The target is a helix-turn-helix transcriptional regulator from Bacillaceae, or possibly one domain of it: MECYVNTWIDKRGYKKKWLADQLGVSDNVFSRWVNGRSIPSLENALRLAAILECRVEDLWKLSK

The starting binder is a nanobody: QVQLAESGGGLVQAGGSLRLSCAASGRTDDIFAMGWFRQAPGKERDFVAGIGVKTGTTYYADSVKGRFTITRDNYKNTLYLQMDSLKPEDTAVYYCKGIEYFPEQPSTSIVWGQGTLVTVSS

A model of the two together, with the target as the first chain:
């Protein structure tokens, strides 16, 4: 699983702490997603993709 | 369905202040994220300030920190941006953004206001 969340955050100019707060998760939980140490729930993946104005598939891609 | 309407923009001299409002109408219960963004001519929209819908915790872009204050009035369903010590580089169309989540479907919806122009003259 490859994670592109940092790329999209930088592209949109958001603050990670604000994104974590909007999703109702701690900064540590959000950091673990971004660093590839965990995968969000489907609900949080959908909500994050909506904030970043992209698709879930743009944020997490399966390894070949 | 929620709708967002910005107001309070205008022309102000550098060092001046403005207060922007974003009134939310319709069903607001499903909004989980709100914030202010701005777009200068020829630029992409940039994050300005955000507020945690449940916590009230505020977040600011570095360029506006200490000068801008975001607040929310839950009774009026209105998001505010107090802009102090305005600079010519703050000139932009300012947008309010809301994001809804409908767990029953599930689905999300992005709502932008129409924008309000802020012009800061030197």
């Amino acid at each position: 699983m490859e994670c592109y969340v940092n790329t999209w955050i930088d592209k949109r100019g958001y603050k990670k702490k604000w994104l974590a707060d909007q999703l109702g998760v701690s900064d540590n939980v959000f950091s673990r997603w971004v660093n590839g140490r965990s995968i969000p729930s489907l609900e949080n993946a959908l909500r994050l993709a909506a904030i970043l104005e992209c698709r879930v598939e743009d944020l997490w891609k399966l390894s070949k | 369905q929620v709708q967002l309407a910005e107001s309070g923009g205008g022309l102000v001299q550098a060092g001046g202040s403005l207060r922007l409002s974003c009134a939310a109408s319709g069903r607001t219960d499903d909004i989980f994220a709100m914030g202010w963004f701005r777009q200068a001519p020829g630029k992409e929209r940039d994050f300005v300030a955000g507020i945690g819908v449940k916590t009230g915790t505020t977040y600011y872009a570095d360029s506006v920190k200490g000068r801008f204050t975001i607040t929310r009035d839950n009774y009026k369903n209105t998001l505010y941006l107090q802009m102090d010590s305005l600079k010519p580089e703050d000139t932009a169309v300012y947008y309010c953004k809301g994001i809804e989540y409908f767990p029953e479907q599930p689905s999300t919806s992005i709502v932008w206001g129409q924008g309000t122009l802020v012009t800061v003259s030197s």

The site lies mostly on helices. One stretch of the target supplies the aromatic Tyr14 and Trp18, along with Arg12, Gly13, Lys15, Asp21 and Gln22. A second supplies the nonpolar Leu42, Leu46, Ala50 and Ile51, interspersed with the charged Glu43, Arg47 and Glu53. Target residues 13 to 15 and 53 sit in loops.

All structures and binding outcomes here are computed by a model, and none is measured. Numbering runs sequentially along each chain and follows no antibody scheme. Each variant is made from, and compared with, the working design, meaning the best one so far. At first this is the starting nanobody, which the model cannot place on the target with confidence.

The first variant changes Lys97 to Asp at the base of the binder's CDR3, where the lysine has no contacts that can be trusted. The edit is predicted to diminish binding. It reverses a charge and shortens the side chain, but the placement remains uncertain, so no contact explains the loss.

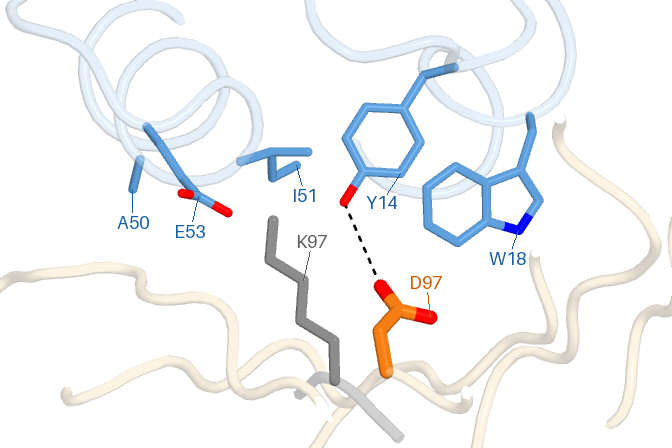
Lys97 to Asp, with the old side chain in gray, the new one in orange, and target Tyr14, Trp18, Ala50, Ile51 and Glu53 in blue. Here and below, any dashes link polar atoms that lie close in one sampled model; the text follows the consensus of the predictions, so the two can differ.

In CDR2, the binder's Ile51, also without known partners, becomes Tyr. By the model, this variant is about as likely to bind as the working design, and it is not kept. Trading a branched aliphatic side chain for a phenol ring leaves the docking unresolved.

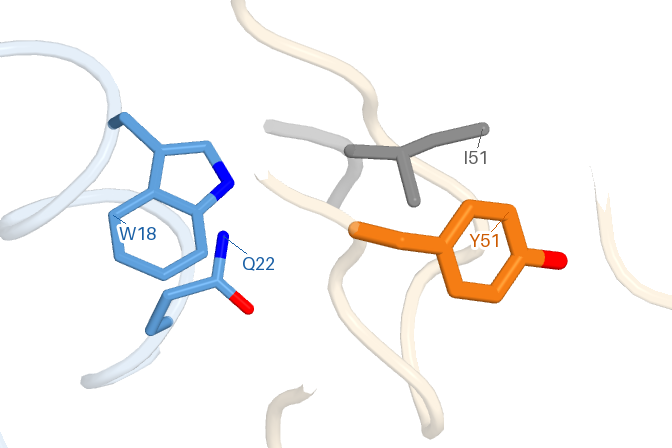
Binder Ile51 to Tyr, shown with target Trp18 and Gln22.

Lys97 to Phe replaces the CDR3 lysine with an uncharged aromatic ring. The model finds binding less likely and again offers no reliable interface. Both an acid and a bulky hydrophobe do worse than lysine here, for reasons the structures do not reveal.

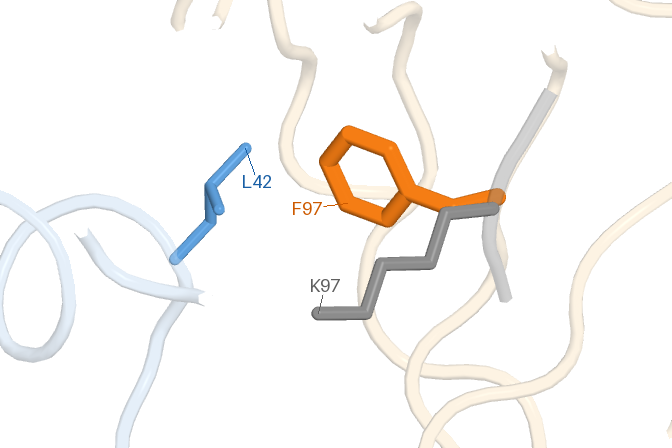
Lys97 to Phe with target Leu42, the old binder laid onto the new pose.

Val53 to Phe enlarges a nonpolar CDR2 residue whose neighbors on the target are unknown. Predicted binding is essentially unchanged, so valine stays. The extra hydrophobic surface does not settle the nanobody into a definite position.

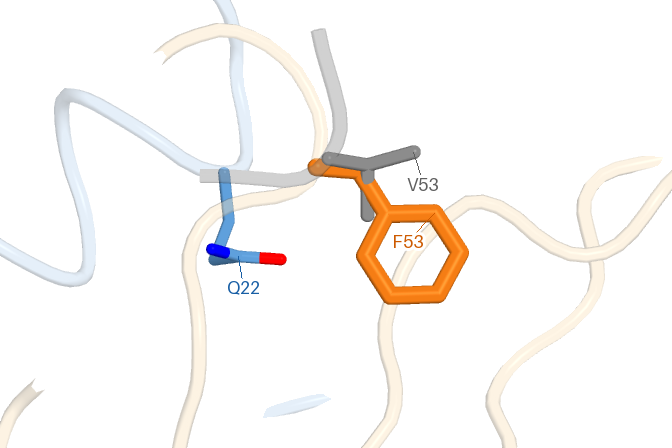
Val53 to Phe, shown with target Gln22.

The next variant makes one edit in each loop: Ala33 to Arg in CDR1, Thr57 to Ser in CDR2 and Ile110 to Phe in CDR3. None of the old residues has dependable contacts. Together the edits are predicted to diminish binding. The complex is still ill defined, and the loss cannot be assigned to any one of them.

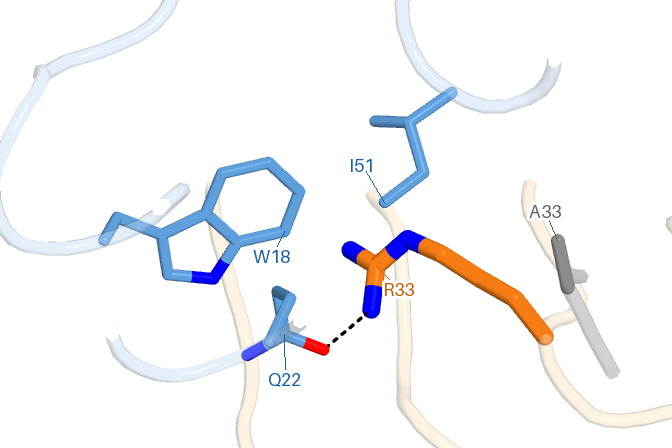
Ala33 to Arg with target Trp18, Gln22 and Ile51, the old binder overlaid on the new pose.

Tyr101 to His puts a smaller, more polar ring at a CDR3 position with no established partners. This variant is less likely to bind, by the model. Reduced ring surface could matter, though there is no trustworthy structure to check that against.

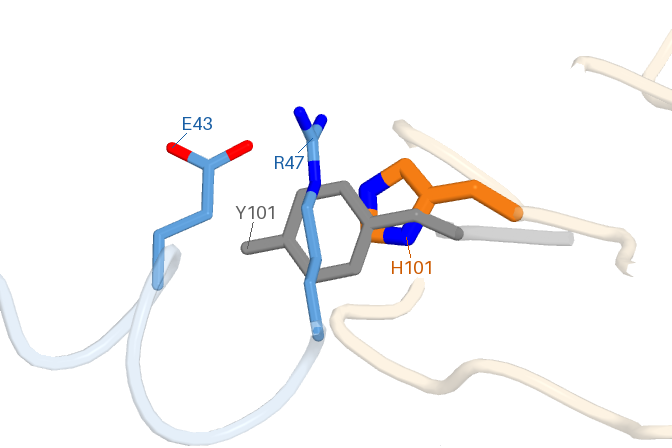
Tyr101 to His, shown with target Glu43 and Arg47.

Gly52 to Asp adds a short acidic side chain to CDR2, where the glycine's relation to the target is unclear. The edit is expected to diminish binding. The docking stays ambiguous, leaving both charge and added bulk as possible causes.

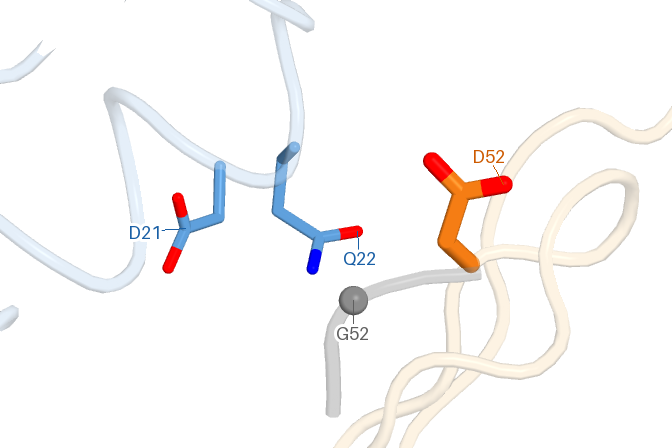
Gly52 to Asp, shown with target Asp21 and Gln22.

Gly52 to His gives the same position a larger, mostly neutral ring. The model rates binding as less likely and still cannot fix the nanobody's position. Since two dissimilar side chains both do worse, the loop may need the space or backbone freedom that glycine allows.

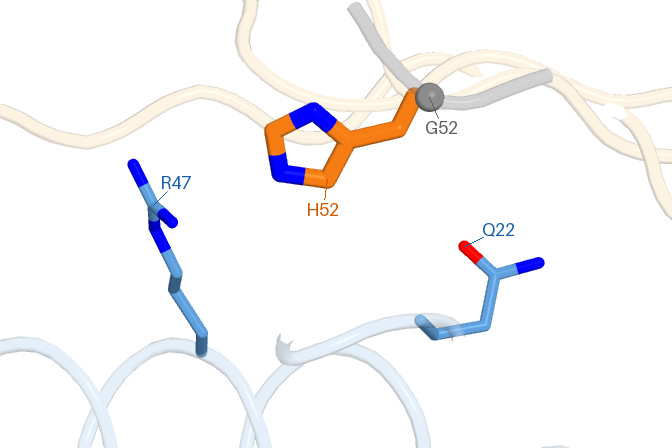
Gly52 to His with target Gln22 and Arg47, the old binder superposed on the new pose.

Gly50 to Leu adds a branched hydrocarbon side chain at the start of CDR2, in place of another glycine with no assignable contacts. By the model the variant is more likely to bind, and it becomes the working design. A defined interface now appears, in which Leu50 rests against target Tyr14 and Trp18. Leucine probably fills a gap beside these two rings, shielding their nonpolar surfaces from water and giving the nanobody a point of attachment.

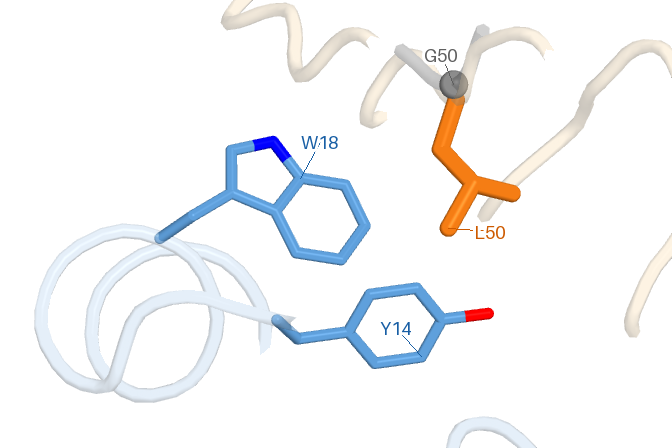
Gly50 to Leu with target Tyr14 and Trp18, the old binder laid onto the new pose.

Tyr59 to Leu in CDR2 comes together with Ile99 to Val and Pro106 to Val in CDR3. Beforehand, Tyr59 lies against target Gly13, Tyr14, Lys15 and Trp18 and hydrogen bonds to the Gly13 backbone. Ile99 touches target Ala50 and Ile51, while Pro106 touches target Leu42 and Leu46. The combination is predicted to boost binding greatly, and all three edits are carried forward.

Leu59 keeps target Tyr14, Lys15 and Trp18 but gives up Gly13 and the hydrogen bond. Val99 retains only target Ala50, Val106 retains only target Leu42, and the binder's Tyr101 leaves target Leu46. Contacts are lost, so they do not readily explain the gain. The new side chains may let the two surfaces seat more comfortably, but no single edit can take the credit.

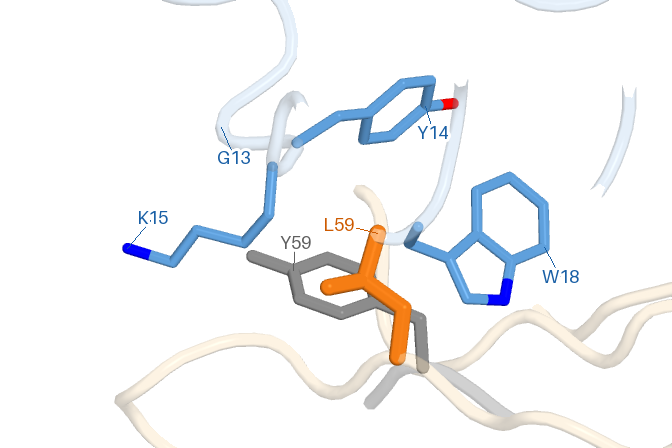
Tyr59 to Leu, shown with target Gly13, Tyr14, Lys15 and Trp18.

Another variant combines Phe32 to Met in CDR1, Leu50 to Phe in CDR2 and Tyr101 to Ser in CDR3. In the working design, Phe32 meets target Arg47 and Ile51, Leu50 meets target Tyr14 and Trp18, and Tyr101 meets target Glu43 and Arg47. The model judges this variant far less likely to bind.

Met32 keeps target Arg47 but exchanges Ile51 for Gln22, Phe50 has the same partners as leucine, and Ser101 loses target Glu43. The binder's Thr108 also picks up target Arg47. Removing both rings from around that arginine may be costly, since flat rings pack well along its side chain. Phe50 might also crowd its neighbors, and these effects cannot be separated.

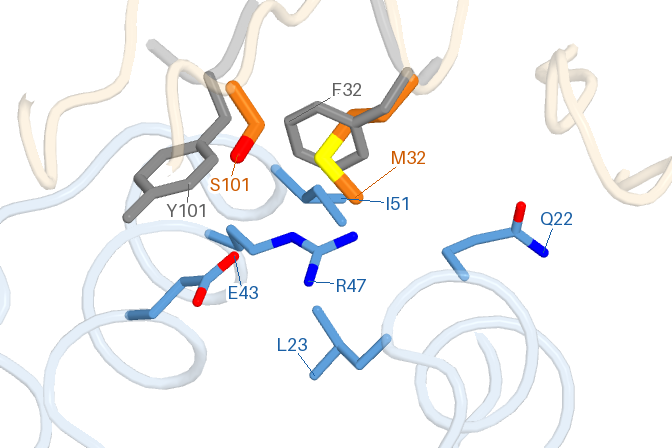
Phe32 to Met and Tyr101 to Ser, with target Gln22, Leu23, Glu43, Arg47 and Ile51.

Val99 to Leu lengthens the CDR3 side chain that sits against target Ala50. Predicted binding is sharply diminished. Leu99 reaches both target Ala50 and Ile51, as isoleucine does in the earlier working design, so touching more of the target is no guarantee of a better fit. A plausible reading is that space is tight here and the compact valine lets the surrounding loop sit better against the helix.

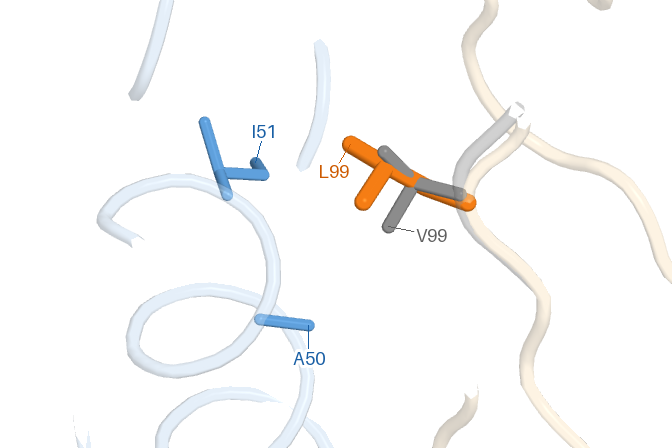
Val99 to Leu, shown with target Ala50 and Ile51.

Phe32 to Asn substitutes a small polar amide for the CDR1 ring that covers target Arg47 and Ile51. Binding becomes much less likely, by the model, and the nanobody no longer has a credible placement. Asparagine presumably cannot replace the ring's broad nonpolar contact with the isoleucine and the hydrocarbon portion of the arginine.

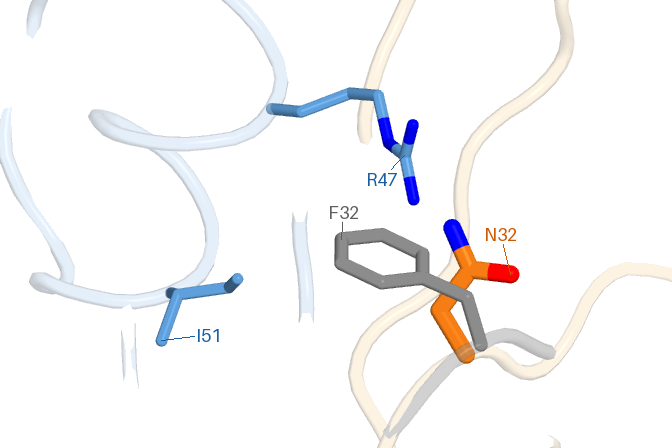
Phe32 to Asn, shown with target Arg47 and Ile51.

Leu50 to Gly restores the starting residue at the CDR2 position facing target Tyr14 and Trp18. The reversal is predicted to diminish binding greatly. Gly50 only grazes Trp18, and the binder's Thr55 loses its hydrogen bond to target Gln22. Binder Lys97 gains hydrogen bonds to target Tyr14 and the backbone of target Ile51, but these do not make up the difference. Adding and removing leucine tell the same story, which supports the inference that its packing anchors this side of the interface.

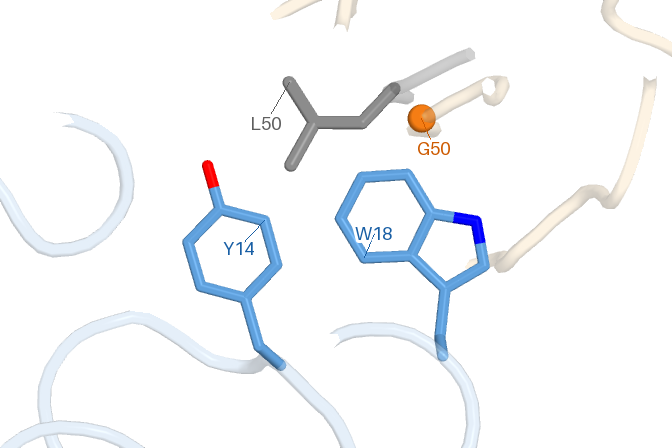
Leu50 to Gly, shown with target Tyr14 and Trp18.

Thr108 to Ile alters a CDR3 residue lying against target Leu46 and Ala50, keeping its branching while replacing the hydroxyl with an ethyl group. The variant is far less likely to bind, according to the model, which can no longer dock it reliably. Although both partners are nonpolar, there may be no room for a larger side chain, or the hydroxyl may help shape the loop.

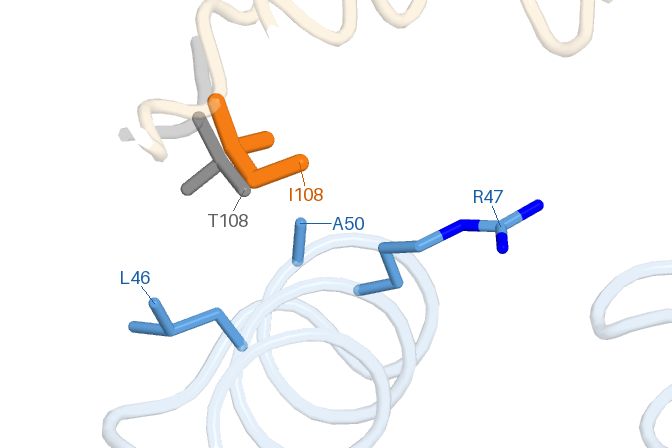
Thr108 to Ile, shown with target Leu46, Arg47 and Ala50.

Leu50 to Asp and Leu59 to Val in CDR2 are made along with Val99 to Leu in CDR3. The two old leucines share target Tyr14 and Trp18, Leu59 also touches target Lys15, and Val99 touches target Ala50. This set is expected to diminish binding severely, and no dependable interface remains. Leu99 is already damaging on its own, so the cost of the other edits is unknown, though a carboxylate would seem a poor match for the aromatic patch.

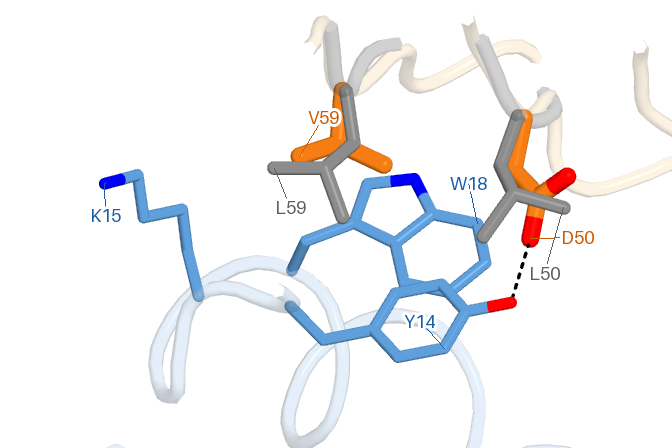
Leu59 to Val and Leu50 to Asp, with target Tyr14, Lys15 and Trp18.

Phe32 to Ile places a branched aliphatic group where the CDR1 ring contacts target Arg47 and Ile51. By the model, the result is much less likely to bind. Ile32 holds on to target Ile51 but loses Arg47. Elsewhere on the binder, Val106 shifts from target Leu42 to Leu46, Thr108 loses target Leu46, and Thr55 settles against target Gln22. Hydrophobicity alone appears insufficient at position 32, where phenylalanine probably has the reach and flat shape to span both partners.

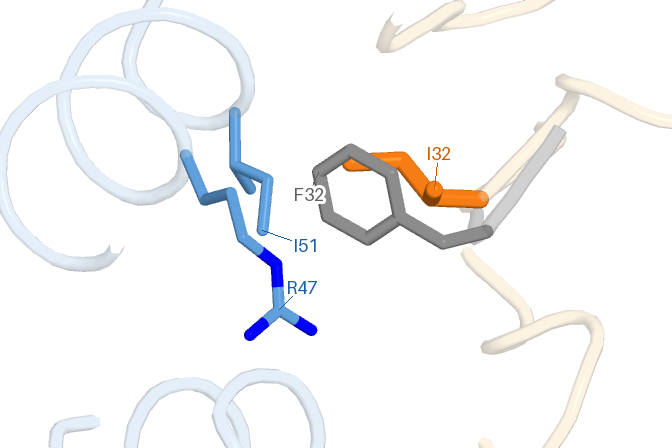
Phe32 to Ile, shown with target Arg47 and Ile51.

Lys97 to Asn shortens and neutralizes the CDR3 residue that now lies against target Glu53 and forms a salt bridge with it. Predicted binding stays about level, and lysine is retained. Asn97 makes no consistent contact with the target, but the binder's framework Arg45 forms its own salt bridge to Glu53. That replacement may offset the loss, or the original charge pair may simply contribute little.

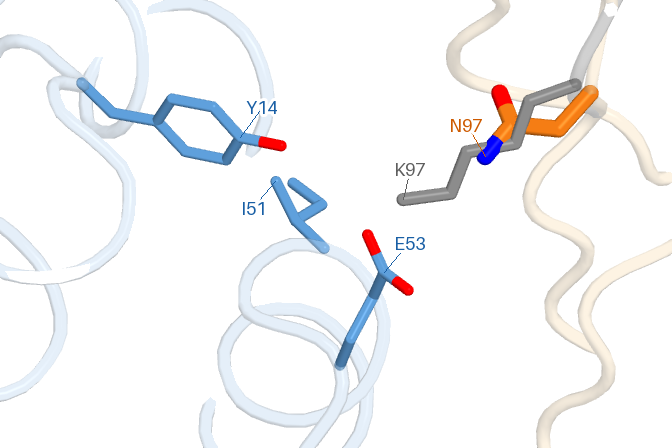
Lys97 to Asn, shown with target Tyr14, Ile51 and Glu53.

Ala33 to Val adds two methyl groups to a CDR1 residue that only brushes target Trp18. The edit is predicted to boost binding and joins the working design. Val33 nestles against target Trp18, Gln22 and Ile51, linking the two stretches of the site. A modest nonpolar side chain probably fills space that alanine leaves empty. The arginine tried here earlier may be too long or too polar, although its companion edits and different background leave that open.

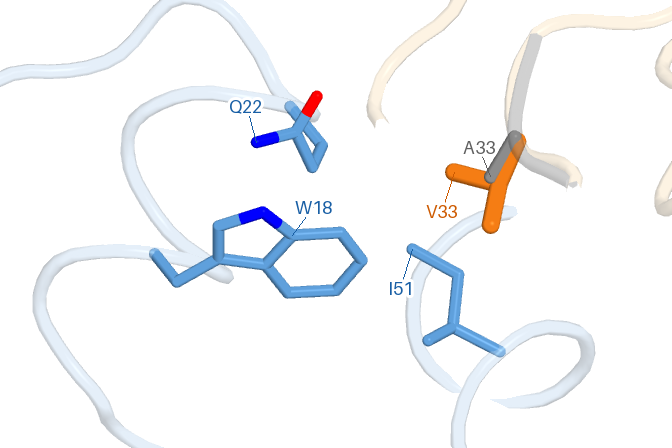
Ala33 to Val, shown with target Trp18, Gln22 and Ile51.

The best design overall carries Ala33 to Val, Gly50 to Leu, Tyr59 to Leu, Ile99 to Val and Pro106 to Val: QVQLAESGGGLVQAGGSLRLSCAASGRTDDIFVMGWFRQAPGKERDFVALIGVKTGTTLYADSVKGRFTITRDNYKNTLYLQMDSLKPEDTAVYYCKGVEYFPEQVSTSIVWGQGTLVTVSS

By the model, it is far more likely to bind than the starting nanobody, and its interface is predicted with confidence.

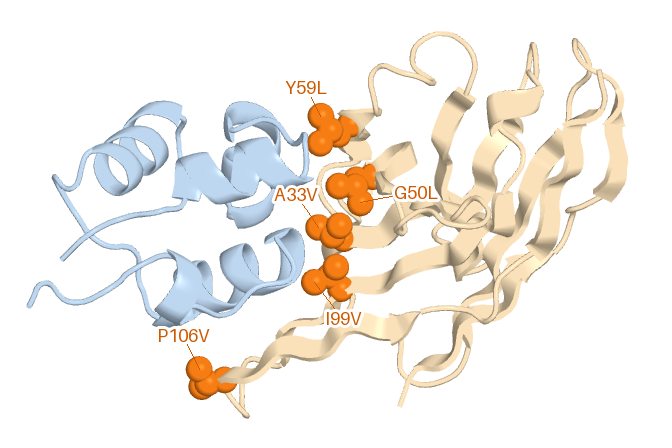
The whole final complex, with the target in pale blue, the binder in pale orange and the side chains that differ from the start as orange spheres.

The predictions favor a binder that covers target Tyr14 and Trp18 with nonpolar side chains. Leucine at binder position 50 has the clearest support, and Leu59 and framework Phe47 share that patch. Valine at 33 extends the cover to target Ile51, while phenylalanine at 32 spans target Ile51 and Arg47. At the polar edge, binder Thr55 hydrogen bonds to target Gln22, and Thr57 to target Trp18, Asp21 and Gln22, though neither threonine is tested alone.

Along the target helix from Leu42 to Ile51, the favored CDR3 has compact side chains: Val99 on target Ala50, Thr108 on target Leu46 and Ala50, and, with less direct evidence, Val106 on target Leu42. Binder Tyr101 adds a ring against target Glu43 and Arg47. Binder Lys97 and Ile110 meet target Glu53, although asparagine serves about as well at 97.

The predictions argue against emptying binder position 50, replacing the ring at 32, or enlarging 99 or 108. With less structural support, they also disfavor Asp or His at 52, Asp or Phe at 97, and His at 101. Added nonpolar bulk is favored at the small residues beside target Trp18, positions 33 and 50, and disfavored where CDR3 already meets target Ala50.